The target is Thioredoxin 1 from Pseudomonas.

Target sequence: MGVANTVIHDLNEYQRILKEHPLVIVLFTSPSCSACLGADKKFNAVAEKYAGRVKSLLLDPSQTPRIDEVDGTPTLLVYEKGDRVEILHGIGAPDEQQNLLECVFSDYAP

Starting minibinder sequence: HPIVARYEEQMREKMRLMQAIAALGPGAEDNKEYRKLARQYLMVENRLEDTEAMLRRMGLMPQ

Folding the sequences together gives this model.
């Protein structure tokens, strides 16, 4: 996989990653989230195509410090130069998720 | 009721997104900003469908 499944316990580490990378895309999922079924695999597959151009994180909100406006799963966030530029509450039905993720990555990838 | 409040918040967000999309004007459909707003609009519509279904089952659907 081109995207590591990461556990980030410290908000300072989260912010450091946002500052170190010009473009960061984060997907929050949870094993208890039925709408998330297969979303992690789709996210990792798309993110692998953009490895080196986009820093991609797949996180569980129960294992991550509180991030503003992450109130459910799945939630997708895009950061440019440390600033949140997009948040999506949901990423669509399972058969739409691949295309949505590809659109987001292609719109933002340098 | 908290589900009614959720519905009202989602309706406000939907309206905000509709206005932002309209502000881009005709011919904007292929640009990145339009696609960004359209994604958000689709997600709020999906959430509204779920919230409306809940309200109908509870007999609380606002008119």
């Amino acid at each position: 996989m081109g995207v590591a499944n990461t556990v980030i316990h410290d908000l300072n580490e989260y912010q450091r990653i946002l500052k170190e990378h010009p473009l960061v895309i984060v997907l929050f999922t949870s094993p208890s989230c039925s709408a998330c079924l297969g979303a992690d695999k789709k996210f990792n597959a798309v993110a692998e195509k953009y490895a080196g151009r986009v820093k991609s994180l797949l996180l569980d909100p129960s294992q991550t410090p509180r991030i503003d406006e992450v109130d459910g799963t799945p939630t997708l966030l895009v950061y440019e130069k440390g600033d949140r530029v997009e948040i999506l509450h949901g990423i669509g039905a399972p058969d739409e998720q691949q295309n949505l993720l590809e659109c987001v990555f292609s719109d933002y990838a340098p | 009721h908290p589900i009614v409040a959720r519905y009202e918040e989602q309706m406000r967000e939907k309206m905000r997104l509709m206005q932002a999309i309209a502000a881009l004007g005709p011919g904007a459909e292929d640009n990145k900003e339009y696609r960004k707003l359209a994604r958000q609009y689709l997600m709020v519509e999906n959430r509204l469908e779920d919230t409306e279904a809940m309200l109908r089952r509870m007999g609380l659907m606002p008119q």

All structures and binding outcomes here are computed rather than measured.

Q: Is it correct to say that the binder mutant Asn31→Met/Gln40→Ala outperforms the starting design in predicted binding?

A: Correct, and it becomes the working design. Gln40, on the binder's second helix, grazes target Glu86, Ile87 and Leu88, while alanine grazes only Leu88. Binder Met43 gains packing against target Leu100, so the smaller side chain may let the helix settle closer. Loop position 31 makes no steady contact either way.

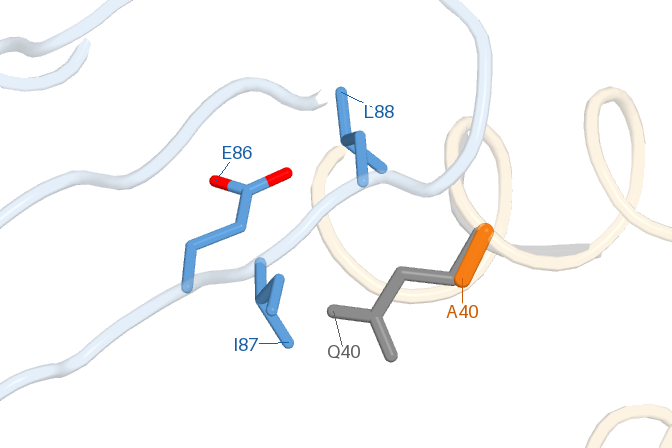
Gln40→Ala beside target Glu86, Ile87 and Leu88, with the old side chain gray, the new one orange and target residues blue. The close-ups each come from a single predicted structure, whose polar contacts are dashed; the discussion ignores those that don't recur across predictions.

Q: True or false: Lys32→Asn/Arg35→Asn/Arg39→Phe/Ala40→Ser would cost the binder some predicted binding.

A: True, a great deal, and no reliable pose emerges. The edits strip three positive charges from the second helix. In the working design, Lys32 forms a salt bridge with target Glu80, Arg35 with Asp107, and Arg39 with both Glu86 and Asp107. Neutral replacements probably leave this acidic patch without partners.

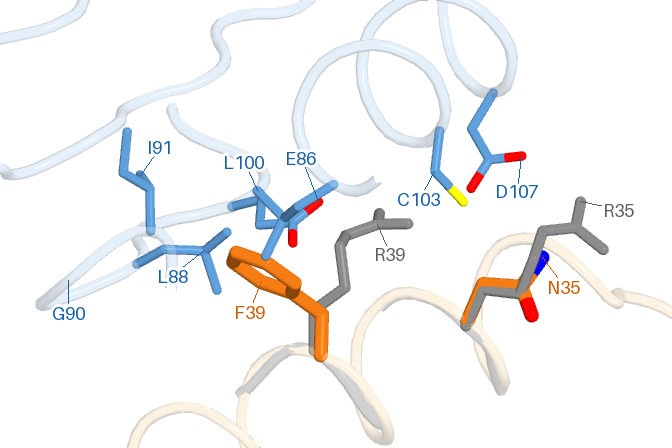
Arg39→Phe and Arg35→Asn, overlaid on the earlier pose, near target Glu86, Leu88 and Asp107.

Q: If the working design acquires Gln19→Glu/Gly27→Asn/Leu42→Arg/Arg47→Gln, which way does predicted binding move?

A: Probably nowhere, so the working design stays. Arg42 adds a salt bridge to target Glu96, and Gln47 keeps arginine's hydrogen bond to the backbone of target His89. However, position 47 stops packing on His89, and binder Met43 loses target Leu88, so gains and losses may cancel. Positions 19 and 27 make no steady contact.

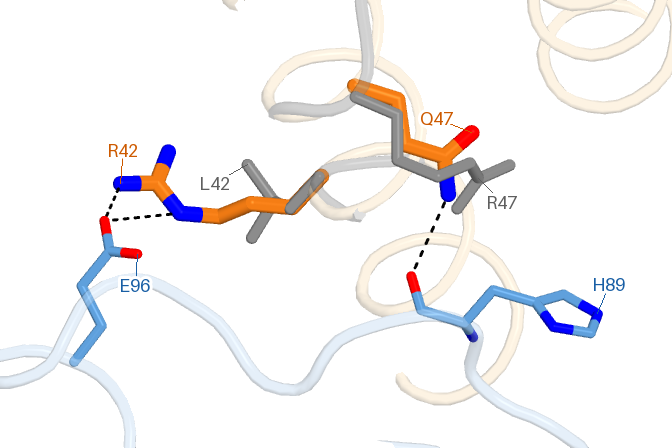
Arg47→Gln and Leu42→Arg with target His89 and Glu96.

Q: Is Lys32→Trp/Lys36→Arg/Ala40→Met/Arg47→His predicted to outperform the working design?

A: No, it falls far short. Trp32 still packs on target Asp107 and Tyr108 but cannot form the salt bridge to Glu80. Arg36 keeps the charge yet loses lysine's hydrogen bond to the backbone of target Val85. His47 retains its hydrogen bond without the packing, Met40 only grazes target Leu88, and binder Met43 loses target Leu100. Added bulk seems a poor substitute for well-placed polar contacts.

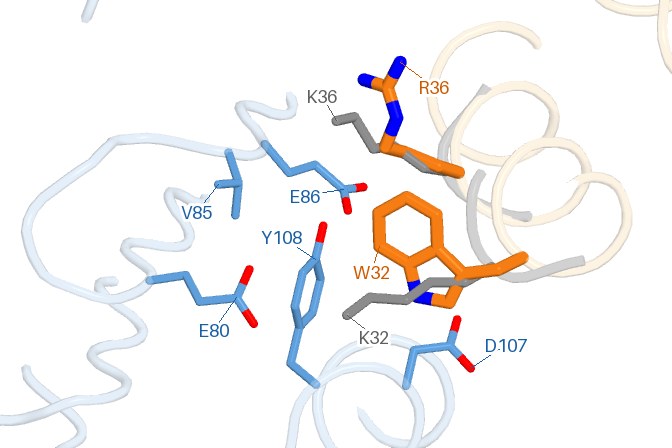
Lys32→Trp and Lys36→Arg with target Glu80, Val85, Glu86, Asp107 and Tyr108.

Q: True or false: Ala40→Gln/Glu52→Leu would weaken predicted binding.

A: True, and the mutant is dropped. The restored glutamine packs on target Leu88, which alanine only brushes, and position 52 has no steady contact before or after. The contacts do not explain the loss, though it fits the first mutant's hint that alanine suits position 40.

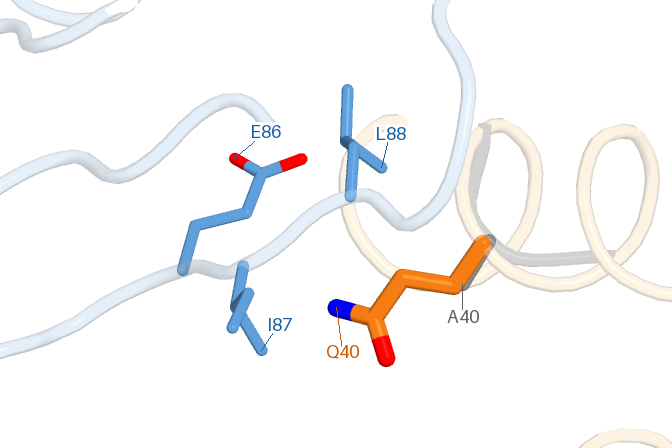
Ala40→Gln beside target Glu86, Ile87 and Leu88.

Q: Suppose the working design takes on Lys32→Thr/Arg39→Gln/Met43→Ala/Arg47→Val. Where does predicted binding go?

A: Steeply downward, with no dependable pose. Besides removing the salt bridges of Lys32 and Arg39, the edits shorten Met43, which lies across target Leu88, Gly90, Ile91, Gly92 and Leu100. Valine at 47 also has no side-chain donor for the backbone of target His89. Any of these losses could contribute.

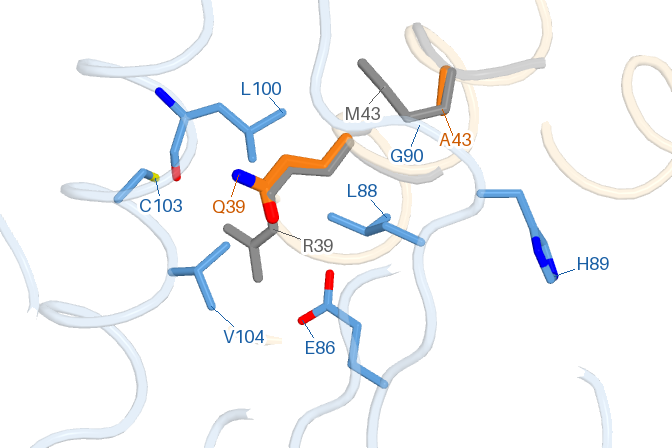
Arg39→Gln and Met43→Ala, overlaid on the earlier pose, near target Glu86, Leu88, Gly90 and Leu100.

Q: Is it correct that Arg35→Glu/Lys36→Ile/Asn46→Asp/Arg47→Gln beats the working design in predicted binding?

A: Incorrect. It does far worse, and its placement is uncertain. Glu35 puts a negative charge where arginine pairs with target Asp107, which likely causes repulsion. Ile36 lacks the amine that reaches the backbone of target Val85, and Asp46 adds another negative charge where asparagine skims target Gly92 and Ala93.

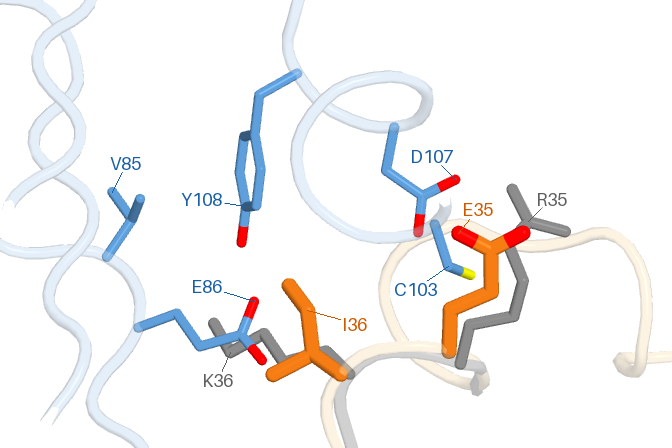
Lys36→Ile and Arg35→Glu, overlaid on the earlier pose, near target Val85, Glu86 and Asp107.

Q: True or false: Leu24→Gln/Arg47→Gln would give up some predicted binding.

A: True, so neither edit is kept. Gln47 again holds the hydrogen bond to target His89 without packing on it. Since that edit also appears in a mutant that breaks even, it may not be the cause. Position 24 makes no steady target contact, but a polar residue there could unsettle the binder's first helix.

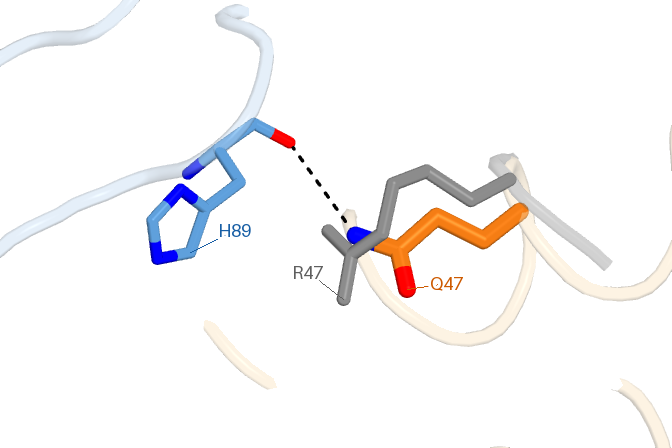
Arg47→Gln beside target His89.

Q: With Arg39→Asn/Ala40→Gly/Asn46→His/Arg47→Lys, which direction does predicted binding take?

A: Far downward, and no convincing pose is found. Arg39 does two jobs, pairing its charged tip with target Glu86 and Asp107 while packing on Leu88 and Val104. Short, neutral asparagine is ill suited to both. Glycine at 40 may also loosen the helix, and the effects at 46 and 47 cannot be separated out.

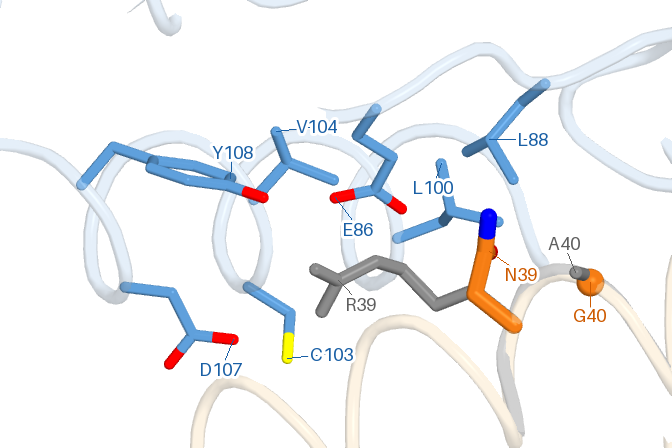
Arg39→Asn and Ala40→Gly, overlaid on the earlier pose, near target Glu86, Leu88, Val104 and Asp107.

Q: Does Lys32→Val/Lys36→Ser/Arg39→Tyr/Ala40→Ile outdo the working design in predicted binding?

A: No, it trails badly and has no trustworthy pose. Tyrosine could in principle cover target Leu88, but it cannot replace arginine's salt bridges. With both lysines also gone, target Glu80 and Glu86 probably lack the positive partners they need.

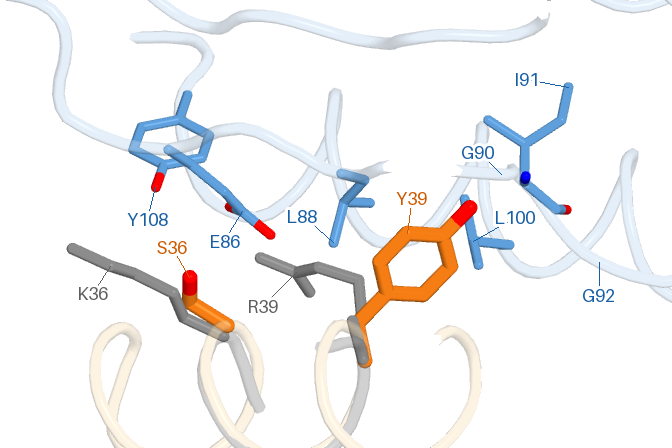
Arg39→Tyr and Lys36→Ser, overlaid on the earlier pose, near target Glu86, Leu88 and Tyr108.

Q: True or false: Arg35→Tyr/Lys36→Asn/Asn46→Phe/Arg47→Asn would reduce predicted binding.

A: True, sharply, leaving no reliable pose. Arg39 remains but appears insufficient here. Tyr35 cannot form a salt bridge with target Asp107, Asn36 may be too short to reach the backbone of Val85, and Phe46 could crowd the target loop at Gly92 and Ala93.

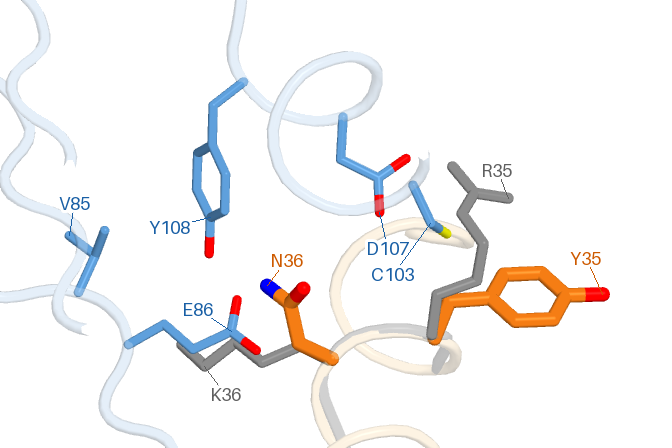
Arg35→Tyr and Lys36→Asn, overlaid on the earlier pose, near target Val85, Glu86 and Asp107.

Q: If the working design acquires His1→Asn/Ile3→Val/Tyr34→Gly/Arg47→Asn, how does predicted binding respond?

A: Upward, most likely, and this mutant becomes the working design. Asn47 keeps the hydrogen bond to the backbone of target His89 but gives up the packing, which suggests that a small neutral donor is enough. Positions 1, 3 and 34 make no steady contact, so the contacts leave the gain unexplained.

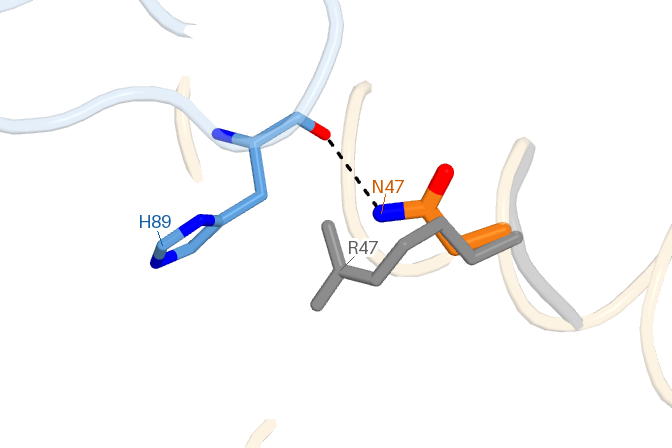
Arg47→Asn beside target His89.

Q: Is it correct to say that Lys14→Arg/Leu42→Ala/Met43→Val/Glu52→Met outperforms the working design in predicted binding?

A: Correct, and all four edits carry forward. Val43 packs only on target Gly90 and Ile91, a smaller footprint than methionine's, and Ala42 loses leucine's faint contact with target Glu96. Meanwhile binder Arg39 gains target Leu100, and binder Asn46 now packs on target Gly92 and Ala93. Smaller side chains may let their neighbours approach more closely. Positions 14 and 52 make no steady contact.

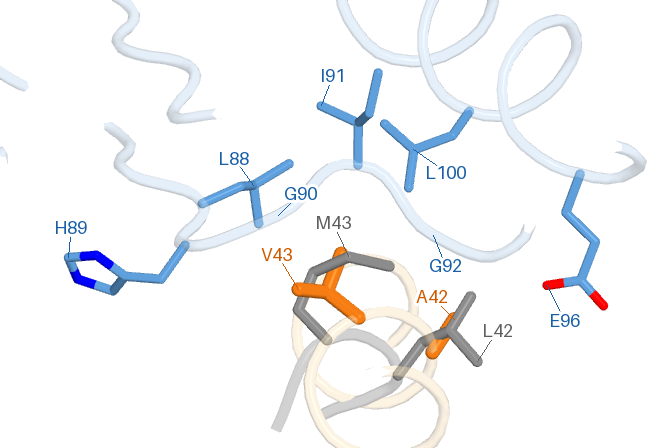
Met43→Val and Leu42→Ala with target Gly90, Ile91, Gly92, Glu96 and Leu100.

Q: True or false: Lys36→Arg/Arg39→Gln/Asn46→Glu/Asn47→Asp would cost some predicted binding.

A: True, the loss is large and the pose uncertain. Gln39 cannot form the salt bridges to target Glu86 and Asp107, and arginine at 36 evidently does not compensate. Asp47 normally cannot donate a hydrogen bond to the backbone of target His89, and both it and Glu46 bring negative charge toward an acidic surface.

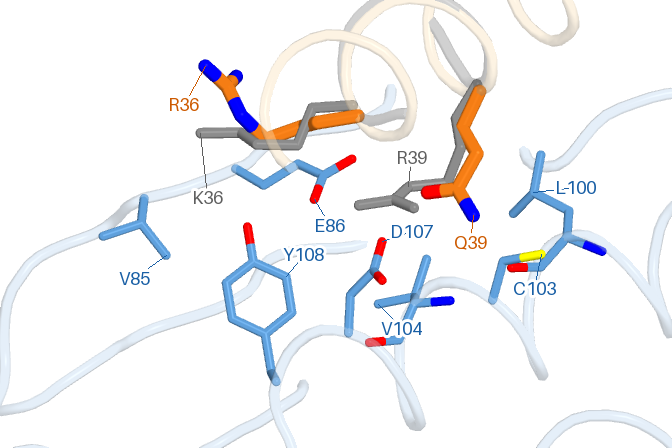
Arg39→Gln and Lys36→Arg, overlaid on the earlier pose, near target Val85, Glu86 and Asp107.

Q: Given Gln10→Glu/Val43→Phe/Asn46→Met/Asn47→Gln, which way does predicted binding shift?

A: A long way down. Phe43 packs on target His89 instead of Gly90 and Ile91, while Met46 and Gln47 make no steady contact, and neither does position 10. Farther along the helix, binder Lys32 loses a hydrogen bond to the backbone of target Asp107, and binder Arg35 stops packing on that residue. The larger side chains may push the whole helix out of position.

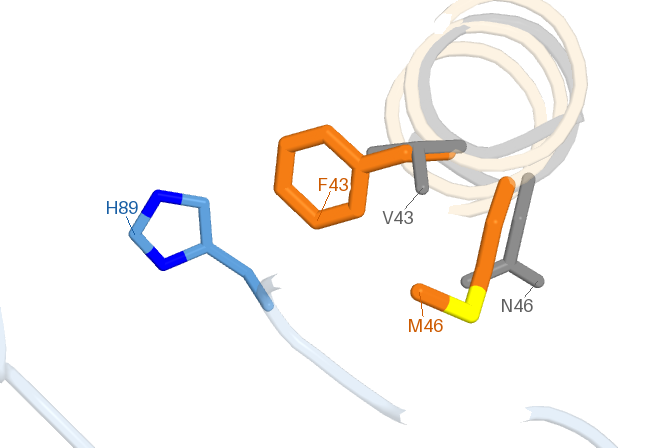
Val43→Phe and Asn46→Met near target His89, with the old binder overlaid on the new pose.

Q: Is Lys36→Asn/Asn46→Ile predicted to bind better than the working design?

A: No, it is predicted to bind far worse. Asn36 still packs on target Glu86 but trades the backbone hydrogen bond to Val85 for a hydrogen bond to Tyr108. Ile46 keeps target Gly92 and loses Ala93. Binder Lys32 and Arg35 both stop packing on target Asp107, and Arg35 loses its salt bridge, suggesting that the disturbance spreads along the helix.

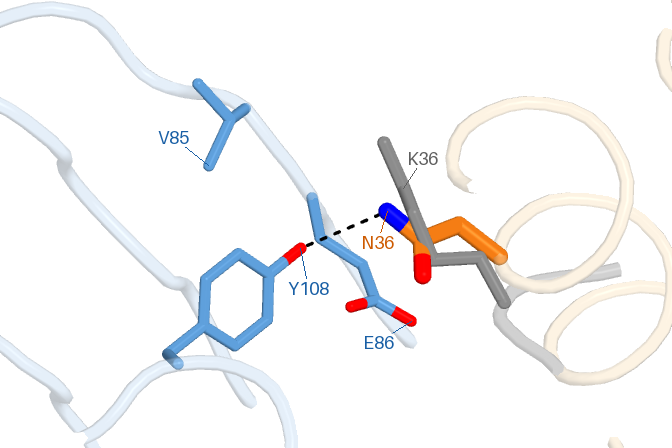
Lys36→Asn with target Val85, Glu86 and Tyr108.

The best design overall combines Asn31→Met/Gln40→Ala, His1→Asn/Ile3→Val/Tyr34→Gly/Arg47→Asn and Lys14→Arg/Leu42→Ala/Met43→Val/Glu52→Met. It is predicted to bind far better than the starting design, with a confidently modelled interface.

Its sequence: NPVVARYEEQMRERMRLMQAIAALGPGAEDMKEGRKLARAYAVVENNLEDTMAMLRRMGLMPQ

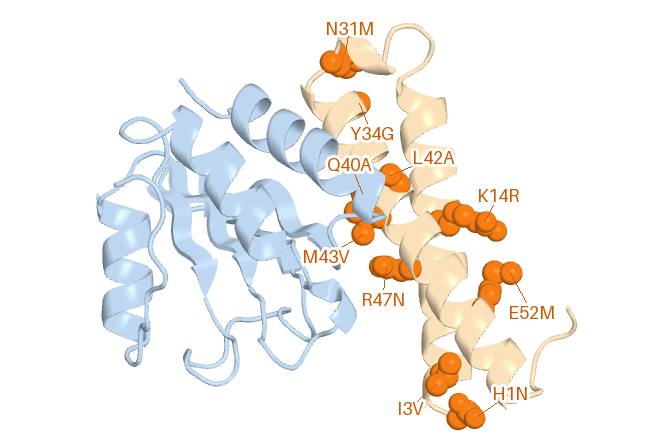
The final complex, with the target pale blue, the binder pale orange and side chains that differ from the start as orange spheres.

For this target, the predictions favor a helix with long, positive side chains at one end of its binding face. Binder Lys32, Arg35 and Arg39 pair with target Glu80, Glu86 and Asp107, and binder Lys36 hydrogen-bonds to the backbone of target Val85. Arg39 also packs on target Leu88, Leu100 and Val104. Every mutant that alters any of these four binder residues fares far worse, although none is changed alone.

Farther along, the predictions favor compact side chains: alanine at binder position 40, valine at 43 against target Gly90 and Ile91, asparagine at 46 against Gly92 and Ala93, and a hydrogen-bond donor such as asparagine at 47 for the backbone of His89. They argue against neutralizing or reversing the positive cluster, replacing Asn46, or pressing bulky groups against the target's glycine-rich loop.